The site on large ribosomal subunit protein eL18 from Candidatus Heimdallarchaeota poses a mixed chemical problem. Its helices present aliphatic and aromatic side chains, while the adjoining loops are rich in proline, arginine and lysine. A binder must cover the nonpolar surface while accommodating the charges and backbone polar groups around it.

Target sequence: MPKRTGPTDSNLIEVINLLKKLSSEHDVQIWKTVAEKLEKPRRQRATVNLSKINRYVNNDEIAVVPGSVLSSGVLDHPVTIAALRFSENAKAKIADSNSKMMTLTELIKNPPEPKKVKIIV

The starting design is a helical minibinder of 65 residues: HSKEEDEKFLMALGILLLAVYEQEPSREEREETVELLKQQAEKYPDAAKKYKKLFELIVDVILNQ

Predicted starting complex, target first:
């Protein structure tokens, strides 16, 4: 059989469908975004550089990275970044830009409004 | 107020599921993530009751994916 390019587990597929339904019912875009990321084939441990965060995330928003933040690029405005991991050079650049960083655990324990969150992968 | 708590609970579930999916963590790390999810269910009990099926599916996916 050819290698599948998306999720094959019936429970994962049902989760994806439920998240899409909830996004529509609650008018909450973040659920559709999560479901769409889960539809992608599991390929590897993704990383996100500061340049991508800088490009997509505004001062009033929170970048949520479900992985590692690396230091390539610059932050030209203060941002709040939640991630699983930060490289040491990324930590230094975040501090230098008057930005905030936190772990995903910290974010989950005091969650912001979903409309302030942008998932960056 | 229950809508806001529902949204916060569902956001926590989605973010942690996506982190597990993207990072392929160890069995121990998956179990730690499930414990964090259970803590969120205790914090938002009405949301956890309302979305019980989704919560149970996500826990299964985290532990068995």
């Amino acid at each position: 059989m050819p290698k599948r390019t998306g999720p094959t587990d019936s429970n994962l597929i049902e989760v994806i469908n439920l998240l899409k339904k909830l996004s529509s019912e609650h008018d909450v875009q973040i659920w559709k975004t999560v479901a769409e990321k889960l539809e992608k084939p599991r390929r590897q441990r993704a990383t996100v550089n500061l340049s991508k965060i800088n490009r997509y995330v505004n001062n009033d928003e929170i970048a949520v990275v479900p992985g590692s933040v690396l230091s390539s690029g610059v932050l030209d405005h203060p941002v709040t970044i939640a991630a699983l991991r930060f490289s040491e050079n990324a930590k230094a650049k975040i501090a230098d830009s008057n930005s905030k960083m936190m772990t995903l655990t910290e974010l989950i324990k005091n969650p912001p409004e979903p409309k302030k969150v942008k998932i960056i992968v | 107020h229950s809508k806001e708590e529902d949204e916060k609970f569902l956001m926590a579930l989605g973010i942690l599921l996506l982190a597990v999916y993207e990072q392929e963590p160890s069995r121990e790390e998956r179990e730690e993530t499930v414990e964090l999810l259970k803590q969120q269910a205790e914090k938002y009990p009405d949301a956890a009751k309302k979305y019980k099926k989704l919560f149970e599916l996500i826990v299964d996916v985290i532990l068995n994916q």

All structures and binding effects described here are computed, and none is measured experimentally. Each step mutates the binder and is compared with the baseline, the best design up to that point. Residues belong to the binder unless identified as the target's.

## Step 1: M11F/L18W

With M11F/L18W, both in helix 1, the modelled interface deteriorates. M11 lies among target I30, W31, P111, P112, P114 and V117; F11 reaches target L107 but leaves W31 and P114. W18 trades target L38 for V34 and V121. Nearby, I15 and A19 lose nonpolar contacts, suggesting that one or both rigid rings disturb the seating of the helix. The starting design remains the baseline.

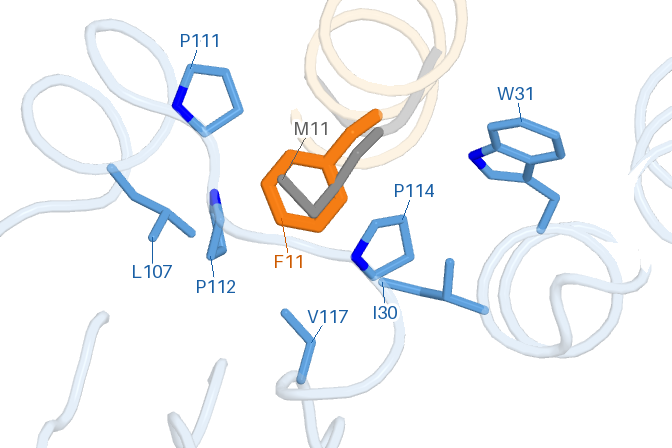
M11F, with the old side chain in gray, the new one in orange and target residues, including I30, W31 and P114, in blue. Dashes in these pictures mark polar contacts in a single prediction; the text follows the consensus of the predictions, so the two can differ.

## Step 2: G14Q/L54E

Predicted affinity is essentially unchanged by G14Q/L54E. In helix 1, G14 only grazes target V34, whereas Q14 reaches target L19 and W31. In helix 3, L54 rests against target V15 and L18, and the charged E54 largely withdraws from this nonpolar patch. A gain at one position may offset a loss at the other. Neither mutation is kept.

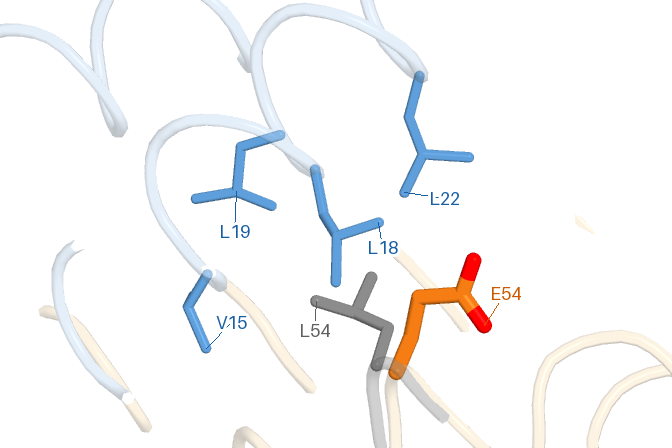
L54E beside target V15, L18, L19 and L22.

## Step 3: E7S/M11W

E7S/M11W is predicted to destabilize the complex strongly. The short S7 gives up the contacts of E7 with target V28 and P114. W11, like F11, leaves target W31 and P114, reaching L107 and I108 instead. Farther along helix 1, Y21 loses its hydrogen bond to the backbone of target L38. An oversized ring at position 11 is a plausible cause, although E7S may contribute. The pair is discarded.

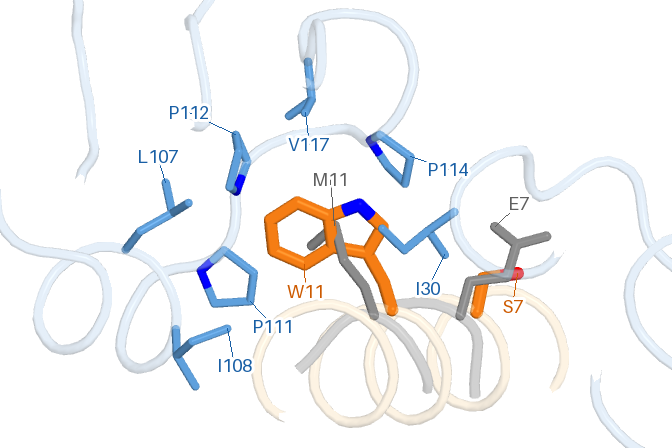
M11W and E7S with target I30, L107, I108 and P114.

## Step 4: M11T/V61I

The modelled interface improves greatly with M11T/V61I. T11 exchanges the broad nonpolar contacts of methionine for a hydrogen bond to target W31, whose indole NH is a natural partner for a hydroxyl. In helix 3, I61 retains the contacts of valine with target N11 and L12 and extends to V15. Either the new polar pairing or the extra methylene could account for the gain. Both mutations enter the baseline.

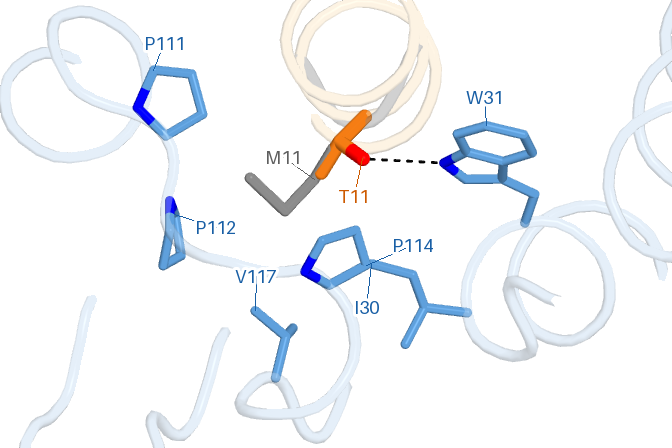
M11T among target I30, W31, P111, P112 and P114.

## Step 5: L18Q/K43R

Predicted affinity decreases sharply for L18Q/K43R. L18 contacts target V34, K37 and P66; Q18 loses K37 and places an amide against a largely nonpolar surface. In helix 2, R43 preserves the lysine's hydrogen bond to the backbone of target K109 and adds one to target N110. The loss of hydrophobic character at position 18 is therefore the likelier cause. The baseline is unchanged.

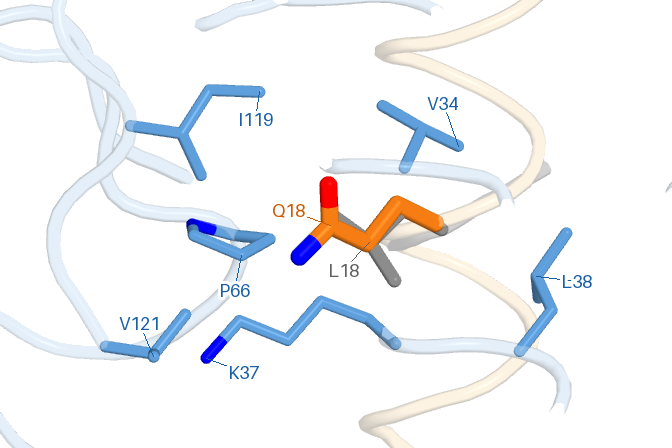
L18Q near target V34, K37 and P66.

## Step 6: T11V/A12G

T11V/A12G is computed to be highly unfavorable. Valine resembles threonine in shape but lacks the hydroxyl, so the hydrogen bond to target W31 disappears and only marginal contact remains. G12 removes the methyl group that meets target I108, and glycine also tends to weaken helices. The result is consistent with a useful hydroxyl at position 11 but does not isolate it. Both mutations are dropped.

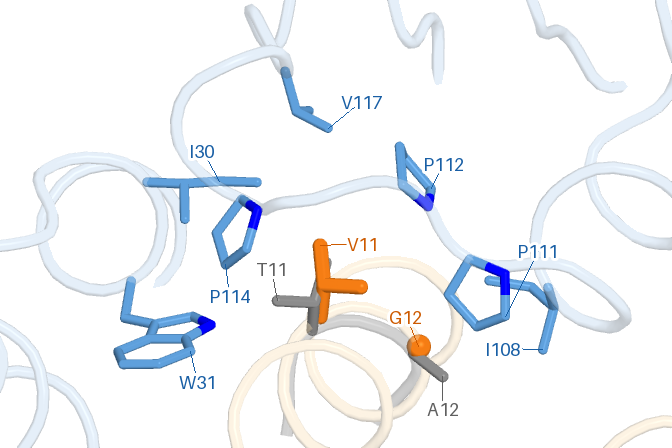
T11V and A12G with target W31, I108, P111 and P112.

## Step 7: L17P/E22D

L17P/E22D causes a large decrease in predicted affinity. P17 still contacts target L38, and position 22 only skims the target around K37, R45 and P66 with either acid. Proline, however, cannot donate a backbone hydrogen bond and probably distorts helix 1. The loss of the bond between T11 and target W31, and of I15 contact with target L104, fits that reading. The baseline stands.

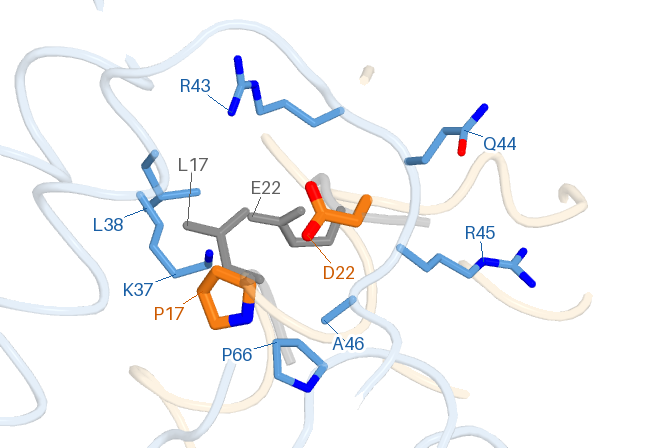
E22D and L17P near target K37, L38, R45 and P66.

## Step 8: E7L/L10V

The modelled interface is about as good with E7L/L10V as without it. L7 keeps contact with target W31 and exchanges V28 for H26 and P114. The shorter V10 also stays against target W31 but no longer reaches L22. This early part of helix 1 appears to accept some rearrangement of aliphatic contacts. The pair is not adopted.

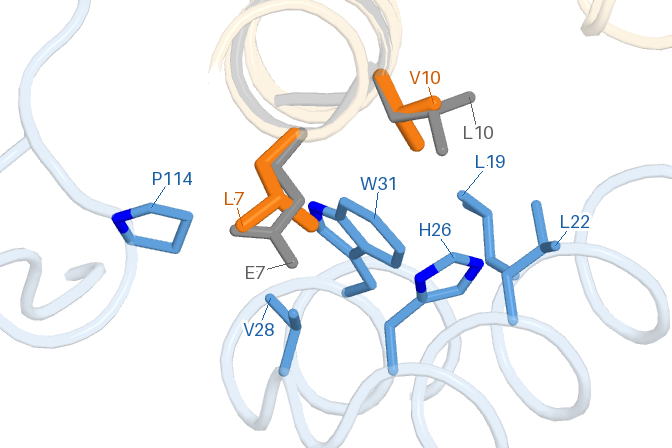
E7L and L10V with target L22, H26, V28, W31 and P114.

## Step 9: L10D/Y21N

For L10D/Y21N, the modelled interface deteriorates severely. D10 loses target L22 and sets a carboxylate beside target W31, while T11 loses its bond to that ring. Y21 lies against target L38 and R42 and hydrogen-bonds to the backbone of target L38 and K40. The much shorter N21 forfeits those bonds, though its own backbone bonds to target R42. Either substitution could be costly, and neither is retained.

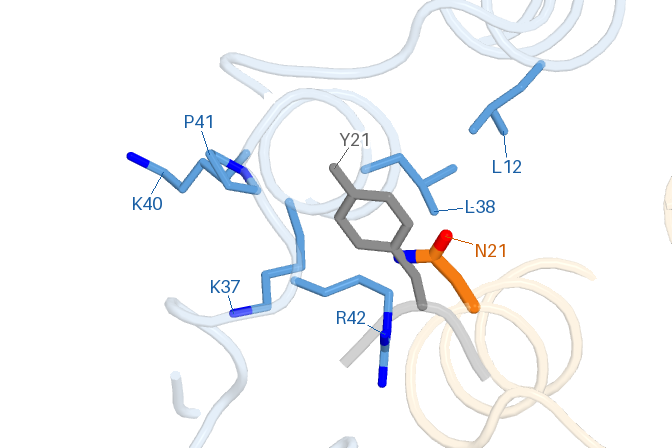
Y21N beside target L38, K40 and R42.

## Step 10: L10F/D60E

L10F/D60E is predicted to be strongly destabilizing to the complex. F10 meets target L22 and W31, as leucine does, and E60 in helix 3 keeps the aspartate's hydrogen bond to target N11. The contacts do not explain the outcome. The baseline keeps L10 and D60.

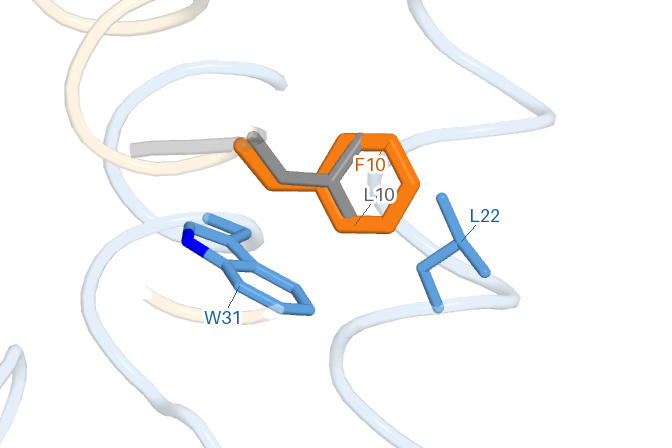
L10F next to target L22 and W31.

## Step 11: Q23E/K43D

Q23E/K43D has no clear effect on predicted affinity. At the end of helix 1, Q23 hydrogen-bonds to target R85 and to the backbone of target A46 and P66. E23 gives up the backbone bonds but forms a salt bridge with target R85. D43 loses the link to target K109 and makes no persistent contact. The salt bridge may compensate, or the lost bonds may matter little. Neither mutation is carried forward.

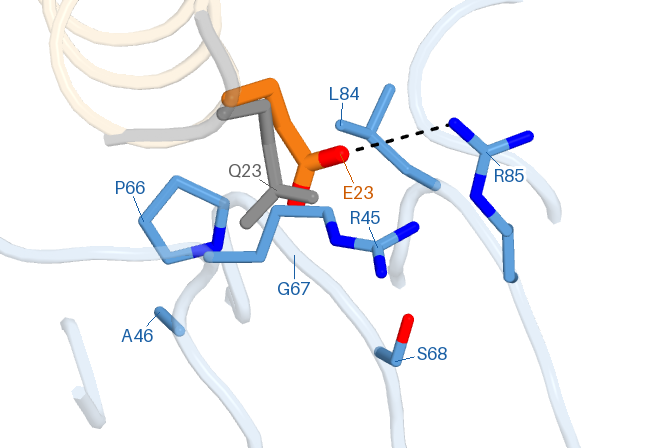
Q23E among target R45, A46, P66, L84 and R85.

## Step 12: Q23N/K43R

Q23N/K43R is computed to be roughly neutral. The shorter amide of N23 preserves the hydrogen bonds to target A46, P66 and R85, despite losing close packing with P66, G67 and L84. R43 maintains the bond to the backbone of target K109. The baseline is unchanged, and the tolerance of K43R here points further toward L18Q as the liability in step 5.

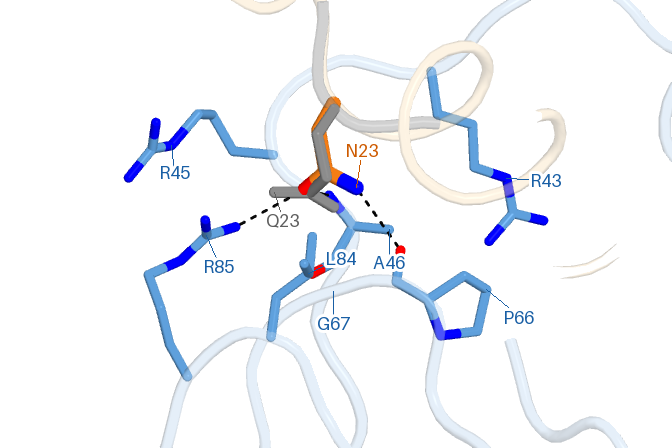
Q23N near target A46, P66 and R85.

## Step 13: L10N/L54F

Predicted affinity decreases with L10N/L54F. N10 remains beside target W31 but loses L22, and F54 shifts from target V15 and L18 to L18 and L19. Because V10 also loses target L22 without an evident penalty, the polarity of asparagine is a more plausible problem than its reach. A poor fit of the phenyl ring cannot be excluded. The pair is set aside.

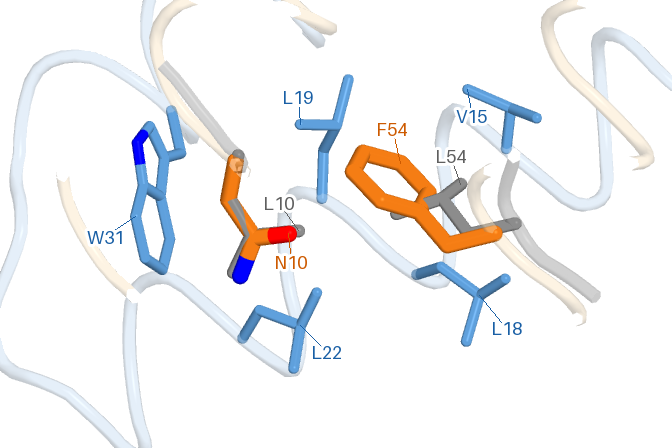
L54F and L10N with target V15, L18, L19, L22 and W31.

## Step 14: E7L/T11F

The combination E7L/T11F is computed to be very unfavorable. L7 now contacts only target H26. F11 spreads across target I30, L107, I108, P111, P112 and V117 but cannot make the hydrogen bond to W31. Since E7L is tolerated in step 8, T11F is the probable cause, despite its extensive nonpolar contact. The baseline retains E7 and T11.

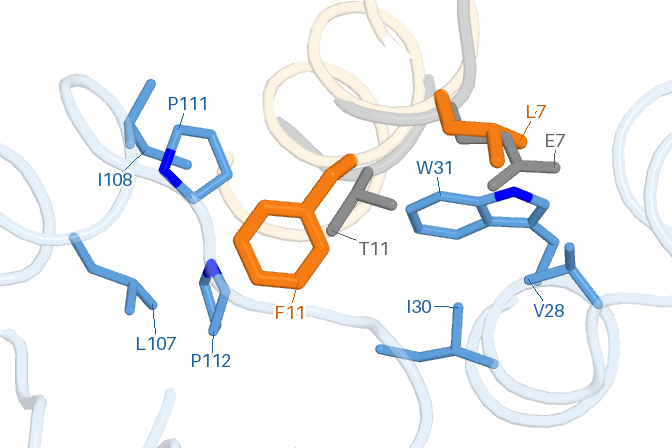
T11F and E7L with target V28, I30, W31, L107 and I108.

## Step 15: Q23W/Y51W

Q23W/Y51W is predicted to destabilize the complex. W23 lies against target R45, G67, L84 and R85 but makes none of the glutamine's hydrogen bonds. In helix 3, W51 contacts target L22 just as tyrosine does. Both tolerated replacements at position 23 keep a polar link to target R85, so its absence here may matter, although Y51W is not tested separately. Neither tryptophan is kept.

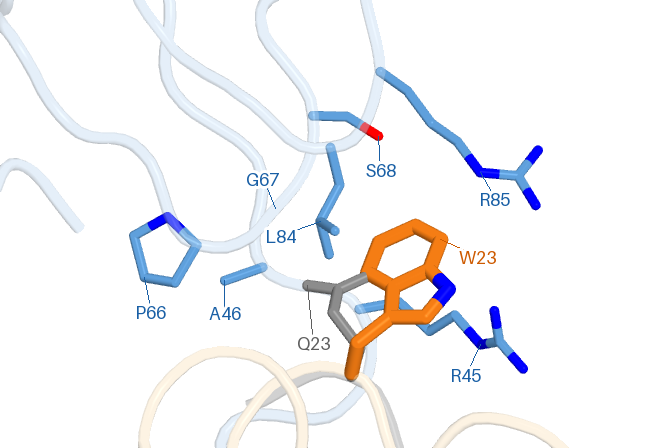
Q23W beside target R45, G67, L84 and R85.

## Step 16: L18A/Y21I

The modelled interface deteriorates markedly under L18A/Y21I. A18 is too short to make more than glancing contact with target V34 and P66. I21 touches target K37 and L38 but loses R42 and the hydrogen bonds to the target backbone. T11 also loses its bond to target W31, suggesting that the disturbance spreads along helix 1. Both mutations are discarded.

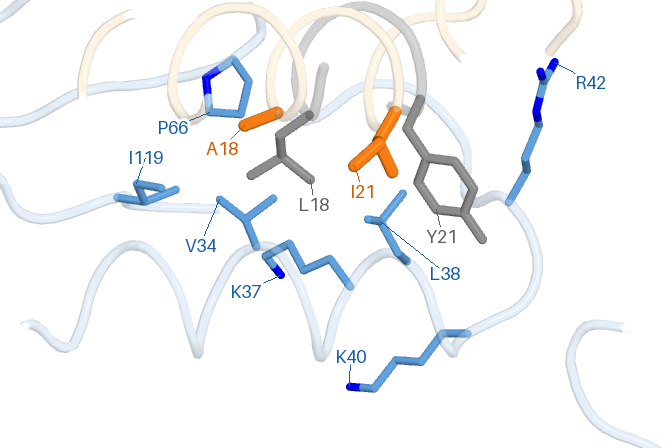
Y21I and L18A with target V34, L38, K40, R42 and P66.

## Step 17: A19T/Q40L

With A19T/Q40L, predicted affinity increases. A19 in helix 1 contacts only target P66, whereas the branched T19 also reaches target L84 and L104. In helix 2, Q40 rests against target I108, but L40 only brushes I108 and P111. Elsewhere, E7 gains a hydrogen bond to target H26, while I15 loses target L104 and Q23 its bond to target A46. Better filling around position 19 is a reasonable explanation, though the mutations are not separated. Both enter the baseline.

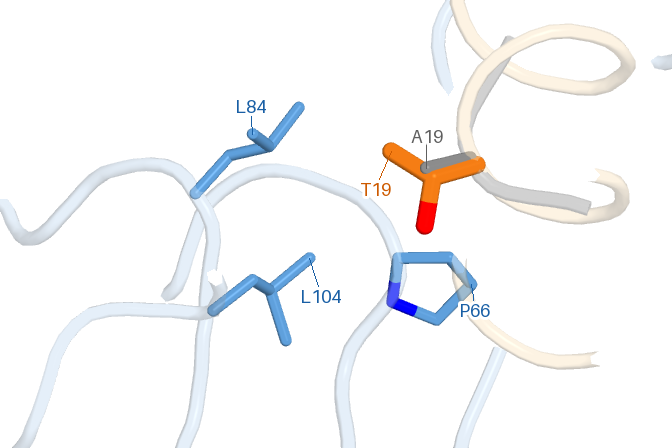
A19T against target P66, L84 and L104.

## Final design

The best design overall carries M11T/A19T/Q40L/V61I. Its interface is modelled with confidence, and its predicted affinity is much higher than that of the starting design.

Final sequence: HSKEEDEKFLTALGILLLTVYEQEPSREEREETVELLKQLAEKYPDAAKKYKKLFELIVDIILNQ

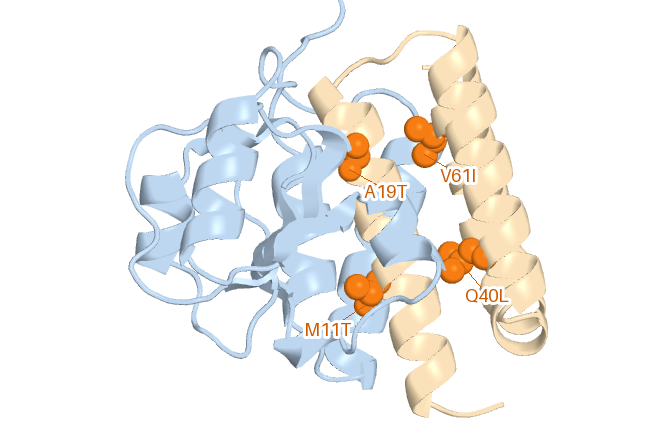
The final complex, with the target in pale blue, the binder in pale orange and the side chains that differ from the start as orange spheres.

## What the predictions favor at this site

Helix 1 carries most of the modelled interface. The predictions favor threonine at position 11, hydrogen-bonded to target W31, flanked by an aliphatic residue at 10 and alanine at 12. They also favor leucine at 18 against target V34 and P66, a small branched residue at 19 toward target L84 and L104, and tyrosine at 21 reaching the backbone of target L38 and K40. Position 23 accepts an amide or acid that engages target R85. In helix 3, isoleucine at 61 extends the coverage of target L12 and V15, while position 43 in helix 2 appears permissive.

The predictions disfavor aromatic rings at 11, proline or glycine substitutions at 17 and 12 respectively, polar residues at 10 and 18, and truncation of L18 or Y21. Because every mutation is tested with a partner, these preferences are inferences. Together they favor side chains that fit closely and satisfy the target's polar groups over ones that simply add bulk.